# Shaping an antibody against Lcho_1975

Our target is the nucleoid-associated protein Lcho_1975 from Leptothrix cholodnii: MIKGQLAGLMKQAQAMQDNLKKAQDELANVEVEGQSGAGLVKVVMTCKHDVKRLSIDPSLLADDKDMLEDLVAAAFNDAVRRAEAVSQEKMGKLTAGMPLPPGMKFPF

We start from this antibody Fv: VH: QVQLVQSGAEVKKPGASVKVSCKASGYTEAIFASHWVRQAPGQGLEWMGRIIPDIFIPKYAPRLQDRVTMTRDTSTSTVYMELSSLRSEDTAVYYCARGFVSREDYWGQGTTVTVSS VL: DVVMTQSPLSLPVTLGQPASISCKSSQSQNDSGGNRYLNWFQQRPGQSPRRLIYEVNKLDSGVPDRFSGSGSGTDFTLKISRVEAEDVGVYYCMQYFSYPRTFGQGTRLEIK

A model of the two together, with the target as the first chain:
């Protein structure tokens, strides 16, 4: 039977692992909004990169197909950057004070 | 009211580069592309490429993509077109335009570039 | 690249008479929304080009209603119902349904 400090460390590690898993599962429900063209294209995406909605202002449908395509791509890339920033902040708070070797990252 | 003012005429040797500027004045909408179109003497129009606000990755005509670079300075409302490895067939008037395929149509006055040895 | 072929290349017209310029594309649009990616430009002598017509048949702001556009598929037409002295210049069609954008070779309109 493990006693003293080792038992306490094992309980703390399990609680942290449970909290990290819970936070990962919650990210599937956290939404961000990416945009381009001063908000004329908007993308709503979860922090797991599940796209919920694409919104395009009708003024962009008139006459420049390849401009629209590039603005849509930019809005998706903006949404991905925002989703990654939110994920890093949420997971960073849970992993604060946990030492990592140089060059290593959390897998999330 | 938007005005597009281009830099002055240039004379270049083959193998050199030219950089043409196009400054917008008046208020501008962020969504309009800036296009470059050239016209050789006595010839028609050739689309060279465009750059879009919010996206700093331009699209170039495939024939020119190895030699053309388009950049933007948002703080001065200026776009630039640089054409490298100049040849005599690059002699042309170079136009910047905003919105010529979108909601608004504004053109610069044109910049004559002459390439001669 | 999509080739845009204009005819005629030279168009002498008597003042007050109609003019018609043809533009044919080497490829048709694949978009079920129709043939809206075709513009017409006018370049008066010594001036920058200006857009006259967008989306095949829509007049730009400040363009007189004697100008009209029509067409579909690969065949497009610019018409001037009554040519005026200010209409002298070169007219270009341009497609933007396929990358890269390409212009027709131009039609020079002159008063005879």
């Amino acid at each position: 039977m493990i006693k003293g400090q080792l038992a306490g460390l094992m309980k703390q590690a399990q609680a942290m692992q449970d909290n990290l898993k819970k936070a990962q599962d919650e990210l599937a429900n956290v939404e961000v909004e990416g945009q381009s063209g001063a908000g004329l294209v908007k993308v709503v995406m979860t922090c797991k990169h599940d796209v919920k909605r694409l919104s395009i202002d009708p003024s962009l449908l008139a006459d420049d197909k390849d401009m629209l395509e590039d603005l849509v791509a930019a809005a998706f890339n903006d949404a991905v950057r925002r989703a990654e920033a939110v994920s890093q902040e949420k997971m960073g708070k849970l992993t604060a004070g946990m030492p990592l070797p140089p060059g290593m990252k959390f897998p999330f | 009211q938007v005005q597009l003012v281009q830099s002055g005429a240039e004379v270049k040797k083959p193998g050199a580069s030219v950089k043409v500027s196009c400054k917008a004045s008046g208020y501008t909408e962020a969504i309009f592309a800036s296009h470059w179109v050239r016209q050789a003497p006595g010839q028609g129009l050739e689309w060279m490429g465009r750059i879009i606000p919010d996206i700093f990755i331009p699209k170039y005509a495939p024939r020119l993509q190895d030699r053309v670079t388009m950049t933007r300075d948002t703080s001065t409302s200026t776009v630039y077109m640089e054409l490298s490895s100049l040849r005599s067939e690059d002699t042309a008037v170079y136009y910047c335009a905003r919105g010529f395929v979108s909601r608004e149509d504004y053109w610069g006055q044109g910049t004559t570039v002459t390439v001669s040895s | 690249d999509v080739v845009m072929t204009q005819s005629p290349l030279s168009l002498p017209v008597t003042l007050g008479q109609p003019a018609s310029i043809s533009c044919k594309s080497s490829q048709s649009q694949n978009d079920s929304g129709g043939n809206r990616y075709l513009n017409w430009f006018q370049q008066r002598p010594g001036q920058s080009p200006r857009r006259l017509i967008y989306e095949v048949n829509k007049l730009d702001s400040g363009v007189p209603d004697r100008f009209s556009g029509s067409g579909s598929g690969t065949d497009f037409t610019l018409k001037i119902s009554r040519v005026e002295a200010e209409d002298v210049g070169v007219y270009y069609c341009m497609q933007y349904f396929s990358y890269p954008r390409t212009f027709g070779q131009g039609t020079r309109l002159e008063i005879k």

Binder residues carry HC for the heavy chain or LC for the light chain; all others belong to the target. Numbering runs sequentially along each chain. Every structure and binding effect here is computed, not measured.

The site centers on an acidic stretch, Asp63, Asp64, Asp66 and Asp70, beside hydrophobic Leu40, Met67, Leu71 and Ala74. At the start, HC Arg50, HC Lys59 and LC Arg101 form salt bridges, while HC Ile31, HC Ile52 and HC Ile55 cover the hydrophobic residues.

## 1. HC P53I + LC G33Y

We begin with mutant HC P53I + LC G33Y; predicted binding is preserved. Neither position holds a steady contact before or after, though HC Arg103 now reaches Ser59. The starting design remains the current lead.

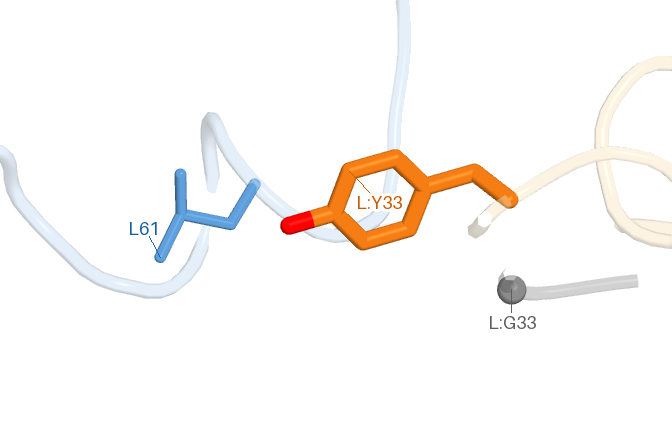
LC G33Y near target Leu61, with the old binder overlaid on the new pose: old side chain gray, new orange, target residues blue. The close-ups each come from a single predicted structure, whose polar contacts are dashed; some don't hold up in repeat predictions, and the text doesn't count them.

## 2. HC R50H + LC Y37A

The HC R50H + LC Y37A change seems to hurt predicted binding. HC Arg50 forms salt bridges with Asp66 and Asp70, and LC Tyr37 rests against Lys65. A shorter, mostly neutral histidine and a tiny alanine could forfeit those contacts, but the variant cannot be placed reliably. We keep neither.

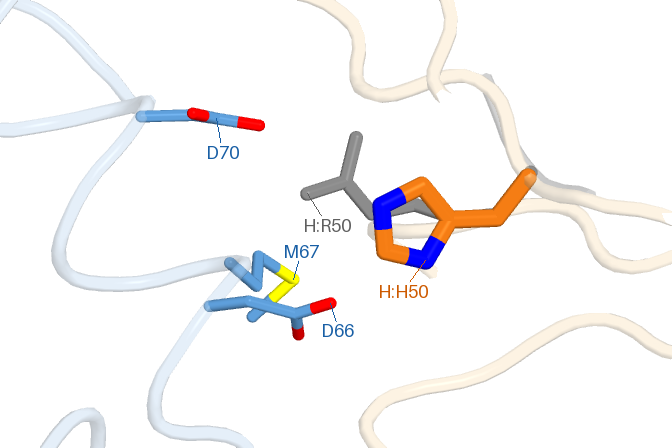
HC R50H, overlaid on the earlier pose, with target Asp66, Met67 and Asp70.

## 3. HC K59R + HC V101H

Our summary for HC K59R + HC V101H: a predicted neutral change. HC Arg59 conserves the charge and the bridge to Asp70. Where HC Val101 only grazes Asp63, histidine packs against and hydrogen-bonds to Ala62 and Asp63. Elsewhere, HC Phe100 gains Leu60 and Met67, while LC Glu55 loses Ala62. Extra contacts need not improve a design, and the current lead stays.

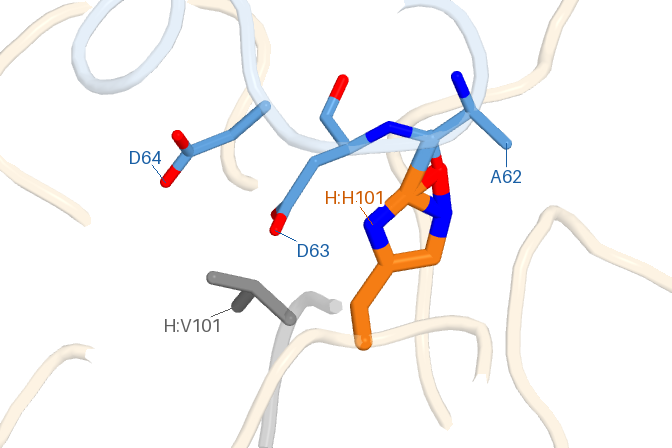
HC V101H with target Ala62, Asp63 and Asp64.

## 4. HC V101P + LC G33Y + LC N35Y

Predicted binding after HC V101P + LC G33Y + LC N35Y is, tentatively, unchanged. Proline trades a faint contact with Asp63 for one with Ser59, and neither tyrosine engages the target steadily. Nothing carries forward.

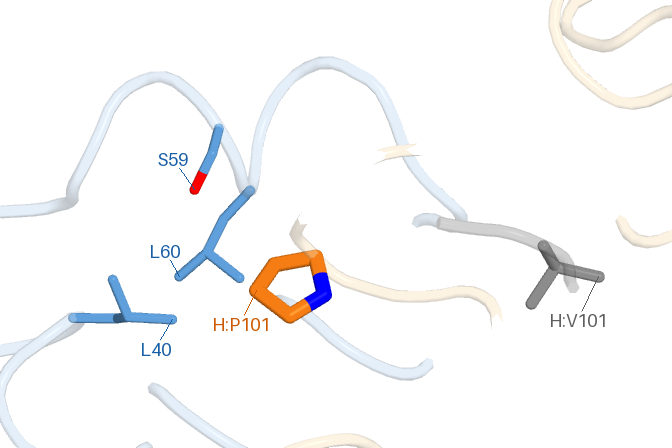
HC V101P with target Leu40, Ser59 and Leu60, the old binder overlaid on the new pose.

## 5. HC K59Y + LC Y96R + LC R101N

Now mutant HC K59Y + LC Y96R + LC R101N; predicted binding is diminished. It removes the positive partners of Asp70 and Asp64, plus the ring against Asp63 and Asp64. The new arginine apparently cannot compensate, though we have no dependable pose to check. We set it aside.

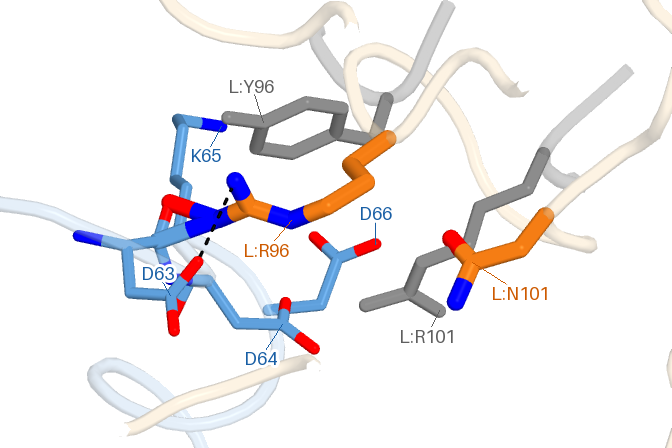
LC Y96R + LC R101N with target Asp63, Asp64, Lys65 and Asp66.

## 6. LC R36E + LC Y37M + LC Y99N + LC R101Q

The LC R36E + LC Y37M + LC Y99N + LC R101Q change is predicted to hurt. The original residues, respectively, hydrogen-bond to the Leu61 backbone, lean on Lys65, brush Asp66 and pair with Asp64. No trustworthy pose emerges, but losing two arginines and adding a glutamate plausibly suits an acidic surface poorly. The current lead stands.

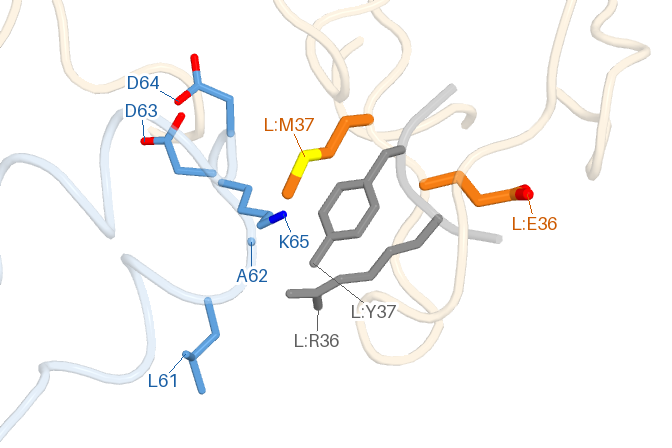
LC Y37M + LC R36E with target Leu61 through Lys65.

## 7. HC R50G + HC V101Y + LC F97L

In summary, HC R50G + HC V101Y + LC F97L is a predicted setback, and we drop it. HC Val101 and LC Phe97 only skim the target, so the likeliest cost is losing the salt bridges of HC Arg50. With three replacements and an uncertain pose, that remains an inference.

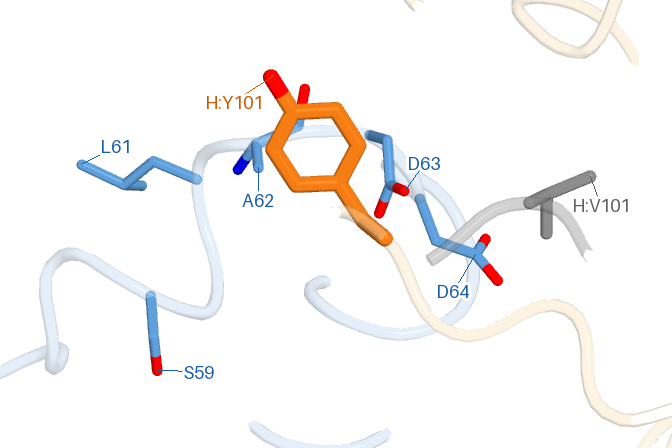
HC V101Y, overlaid on the earlier pose, with target Ser59 and Leu61 through Asp64.

## 8. HC I31V + HC R50N + HC S102L + LC Y99L

Computed binding after HC I31V + HC R50N + HC S102L + LC Y99L is reduced, tentatively. This trial shortens the side chain against Leu40, removes HC Arg50 again and alters marginal contacts with Asp63 and Asp66. The pose is too uncertain to apportion blame, and we keep the current lead.

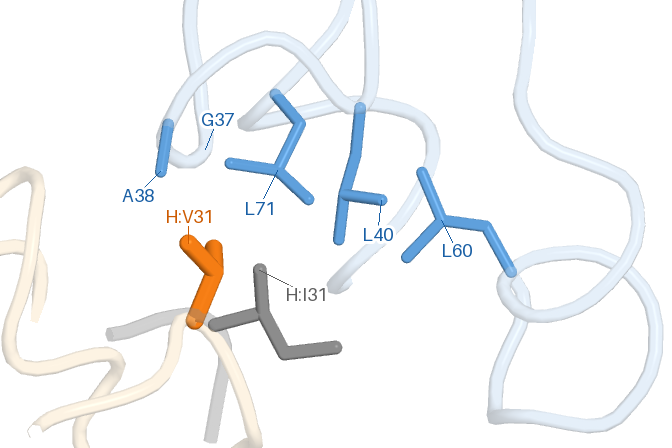
HC I31V with target Gly37, Ala38, Leu40, Leu60 and Leu71.

## 9. HC R50Y + LC Y96F

Take mutant HC R50Y + LC Y96F; predicted binding is preserved. HC Tyr50 gives up the salt bridges but lies against Met67, so aromatic packing may offset the lost charge. LC Phe96 holds Asp63 and Asp64 without a hydroxyl, and LC Tyr37 switches from Lys65 to Asp63. A tie leaves the current lead in place.

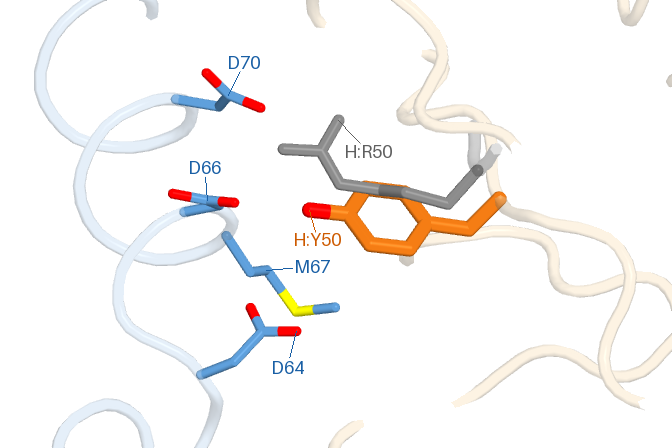
HC R50Y with target Asp64, Asp66, Met67 and Asp70.

## 10. HC P53I + HC V101P + LC R36N + LC R101Y

The HC P53I + HC V101P + LC R36N + LC R101Y change seems to do nothing to predicted binding. The HC replacements scarcely meet the target, LC Asn36 lets go of Leu61, and LC Tyr101 swaps the Asp64 salt bridge for a hydrogen bond and packing. The pose shifts and HC Arg103 pairs with Asp63, perhaps compensating. We retain none of it.

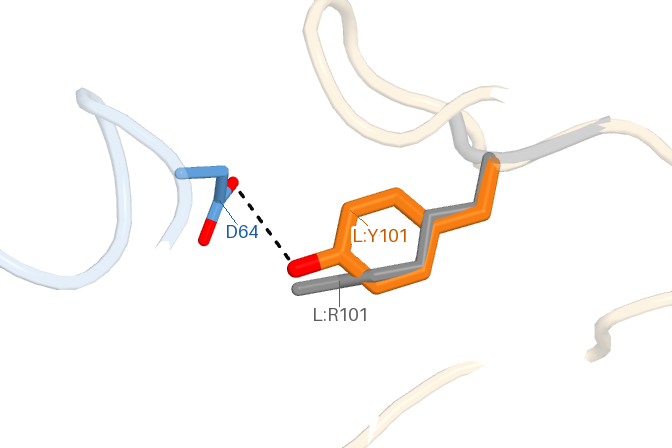
LC R101Y with target Asp64, the old binder overlaid on the new pose.

## 11. HC I31N + HC R103K + LC E55S + LC Y96N

Our summary for HC I31N + HC R103K + LC E55S + LC Y96N: neutral in the prediction, so the current lead stays. HC Asn31 loses Leu40, LC Ser55 hardly reaches Ala62, and HC position 103 remains disengaged. Possibly balancing this, LC Asn96 hydrogen-bonds to the Asp63 backbone while keeping Asp64, and LC Tyr37 gains both aspartates.

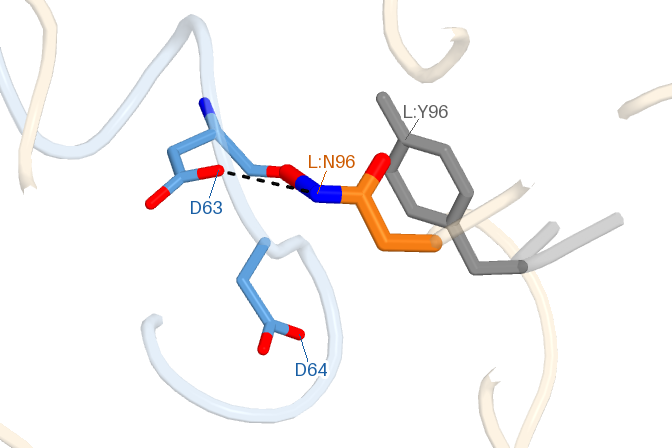
LC Y96N with target Asp63 and Asp64.

## 12. HC I52P + HC V101N + LC R101Y

Modelled binding after HC I52P + HC V101N + LC R101Y is tentatively reduced, and we discard the set. There is no reliable pose. Since LC R101Y is tolerated in trial 10 and HC Val101 is peripheral, suspicion falls on proline, which could distort the loop where HC Ile52 meets Met67.

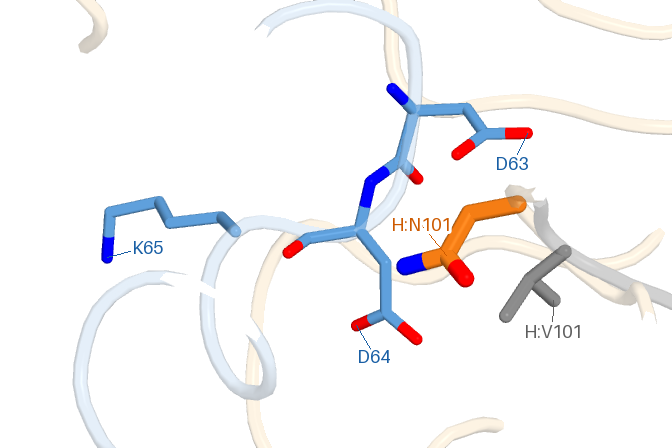
HC V101N, overlaid on the earlier pose, with target Asp63, Asp64 and Lys65.

## 13. HC D54E + HC G99R + LC G33Y + LC Y37L

Next, mutant HC D54E + HC G99R + LC G33Y + LC Y37L; predicted binding is enhanced. The longer HC Glu54 keeps the hydrogen bond to the Gly37 backbone, adds one to Ala38 and packs against Ser36 and Gly37. HC Arg99 pairs with Asp63 where glycine offers no contact. LC Tyr33 brushes Leu61, and LC position 37 moves from Lys65 to Ala62.

The pose shifts, bringing HC Val101 onto Leu40 and breaking the bridge from HC Lys59 to Asp70. We cannot single out one replacement, and all four enter the current lead.

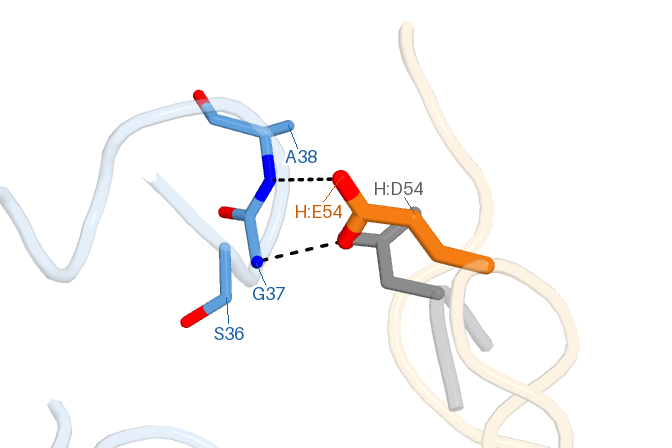
HC D54E with target Ser36, Gly37 and Ala38.

## 14. HC I52Y + HC I57K

The HC I52Y + HC I57K change seems to hurt predicted binding severely. In the current lead, HC Ile52 sits against Leu71 and HC Ile57 against Asp70. Lysine near an aspartate sounds attractive, but the bulky tyrosine may crowd the helix. Without a credible pose we cannot tell, and we reject both.

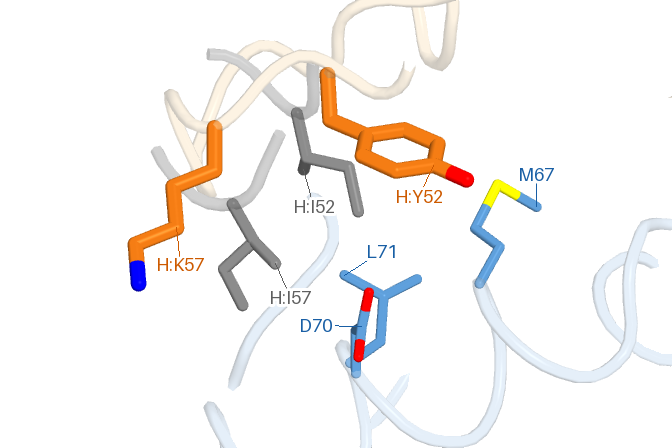
HC I52Y + HC I57K with target Met67, Asp70 and Leu71.

## 15. HC E54D + HC E104I + LC Y96L + LC R101Y

In summary, HC E54D + HC E104I + LC Y96L + LC R101Y is a predicted setback. HC Asp54 keeps its hydrogen bonds but loses packing against Gly37, and HC position 104 stays out of contact. LC Leu96 merely grazes Asp64, LC Tyr101 replaces bridges to Asp63 and Asp64 with neutral contacts to Asp64, and HC Arg50 loses its Asp66 bridge. Weaker charge pairing is a plausible cause. The current lead holds.

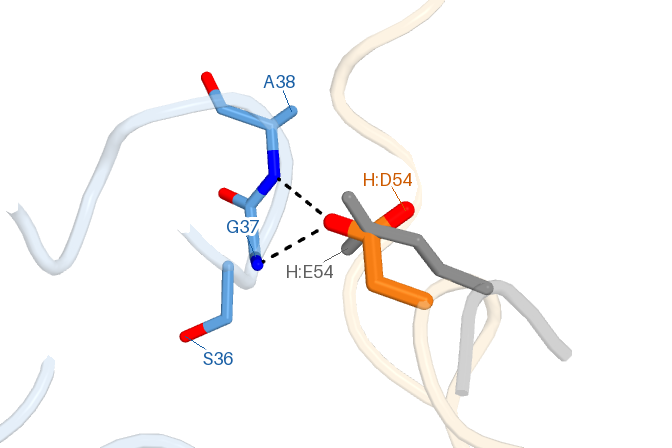
HC E54D with target Ser36, Gly37 and Ala38.

## 16. HC F32L + LC N35Y

Predicted binding after HC F32L + LC N35Y is improved, tentatively. HC Leu32 gives up Leu60 but still covers Gly37, Leu40, Met67 and Leu71. LC Tyr35 reaches Leu61 and Ala62, which asparagine does not, while a few HC contacts rearrange. Either the slimmer leucine or the added ring could help, and both join the current lead.

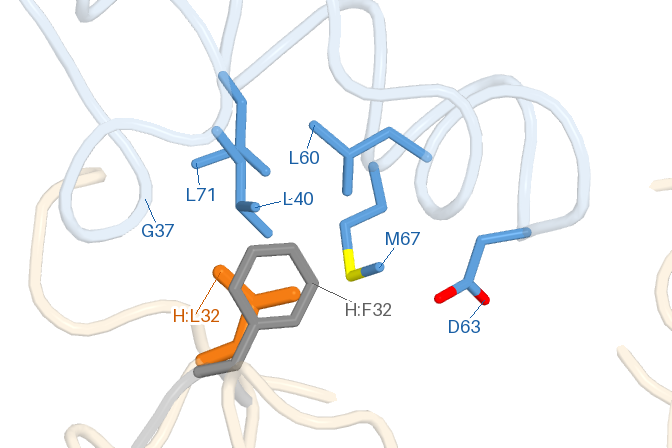
HC F32L with target Gly37, Leu40, Leu60, Asp63, Met67 and Leu71.

## 17. HC F100R + HC V101P + HC S102R

Consider mutant HC F100R + HC V101P + HC S102R; predicted binding is diminished. Proline keeps the Leu40 contact, but neither arginine finds an aspartate, and HC Arg102 only skims Ser59. HC Leu32 loses Leu71, and HC Arg103 loses Ser59. Adding positive charge is apparently not enough, and we leave these behind.

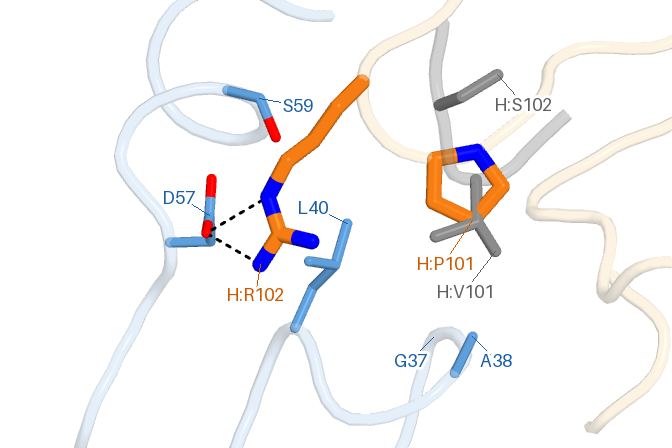
HC V101P + HC S102R with target Gly37, Ala38, Leu40, Asp57 and Ser59.

## 18. HC F56G + HC S102R + LC Y96L

The HC F56G + HC S102R + LC Y96L change seems to help predicted binding, and it becomes the current lead. Neither HC position contacts the target steadily before or after, and LC Leu96 meets Asp63 and Asp64 as tyrosine does. HC Ile52 gains Asp70 while HC Leu32 loses Leu71. These contacts do not explain the gain.

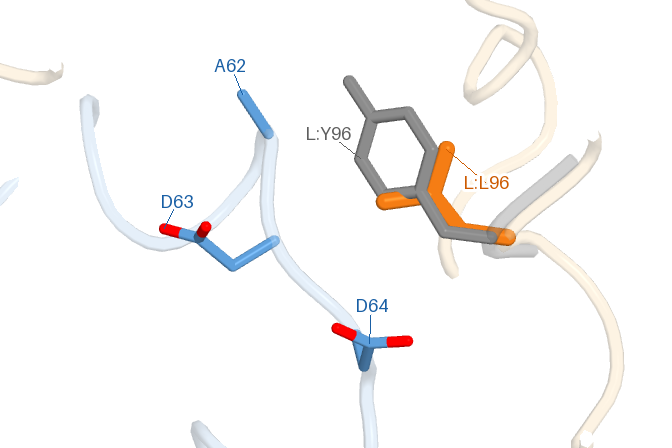
LC Y96L with target Ala62, Asp63 and Asp64.

## What this target wants

The best design overall comes from trial 18: VH: QVQLVQSGAEVKKPGASVKVSCKASGYTEAILASHWVRQAPGQGLEWMGRIIPEIGIPKYAPRLQDRVTMTRDTSTSTVYMELSSLRSEDTAVYYCARRFVRREDYWGQGTTVTVSS VL: DVVMTQSPLSLPVTLGQPASISCKSSQSQNDSYGYRLLNWFQQRPGQSPRRLIYEVNKLDSGVPDRFSGSGSGTDFTLKISRVEAEDVGVYYCMQLFSYPRTFGQGTRLEIK

It carries HC F32L + HC D54E + HC F56G + HC G99R + HC S102R + LC G33Y + LC N35Y + LC Y37L + LC Y96L. It is predicted to bind far better than the start, with moderate confidence in the interface.

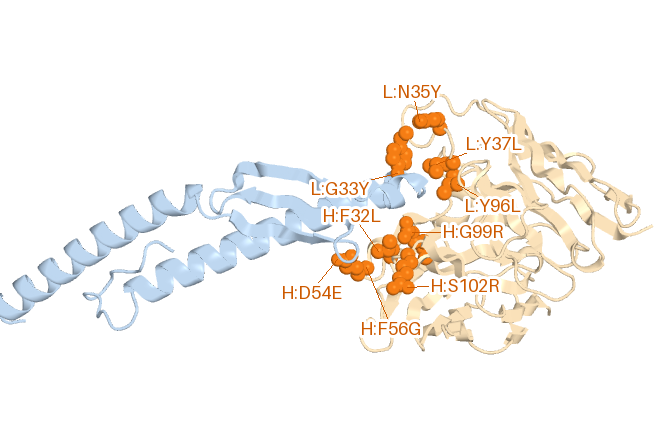
The final complex, target pale blue and binder pale orange, with side chains that differ from the start as orange spheres.

So what do the predictions favor? First, arginines placed directly against the aspartates: HC Arg50 at Asp66 and Asp70, HC Arg99 at Asp63, and LC Arg101 at Asp64. Tyrosine can sometimes stand in at HC 50 or LC 101, though without a predicted gain.

Second, they favor aliphatic packing. HC Leu32, HC Ile52, HC Ile55 and HC Val101 cover the surface formed by Leu40, Met67 and Ala74, while LC Leu37 and LC Leu96 lie along Ala62 to Asp64. Around them, HC Glu54 hydrogen-bonds to the Gly37 backbone, and LC Tyr33 ends up against Lys65 and Leu68.

The predictions discourage small or short polar residues in place of HC Arg50 or LC Arg101, and proline or tyrosine at HC 52. Every trial combines replacements, so these lessons depend on context: HC S102R and LC Y96L each appear in a setback as well as in the best design.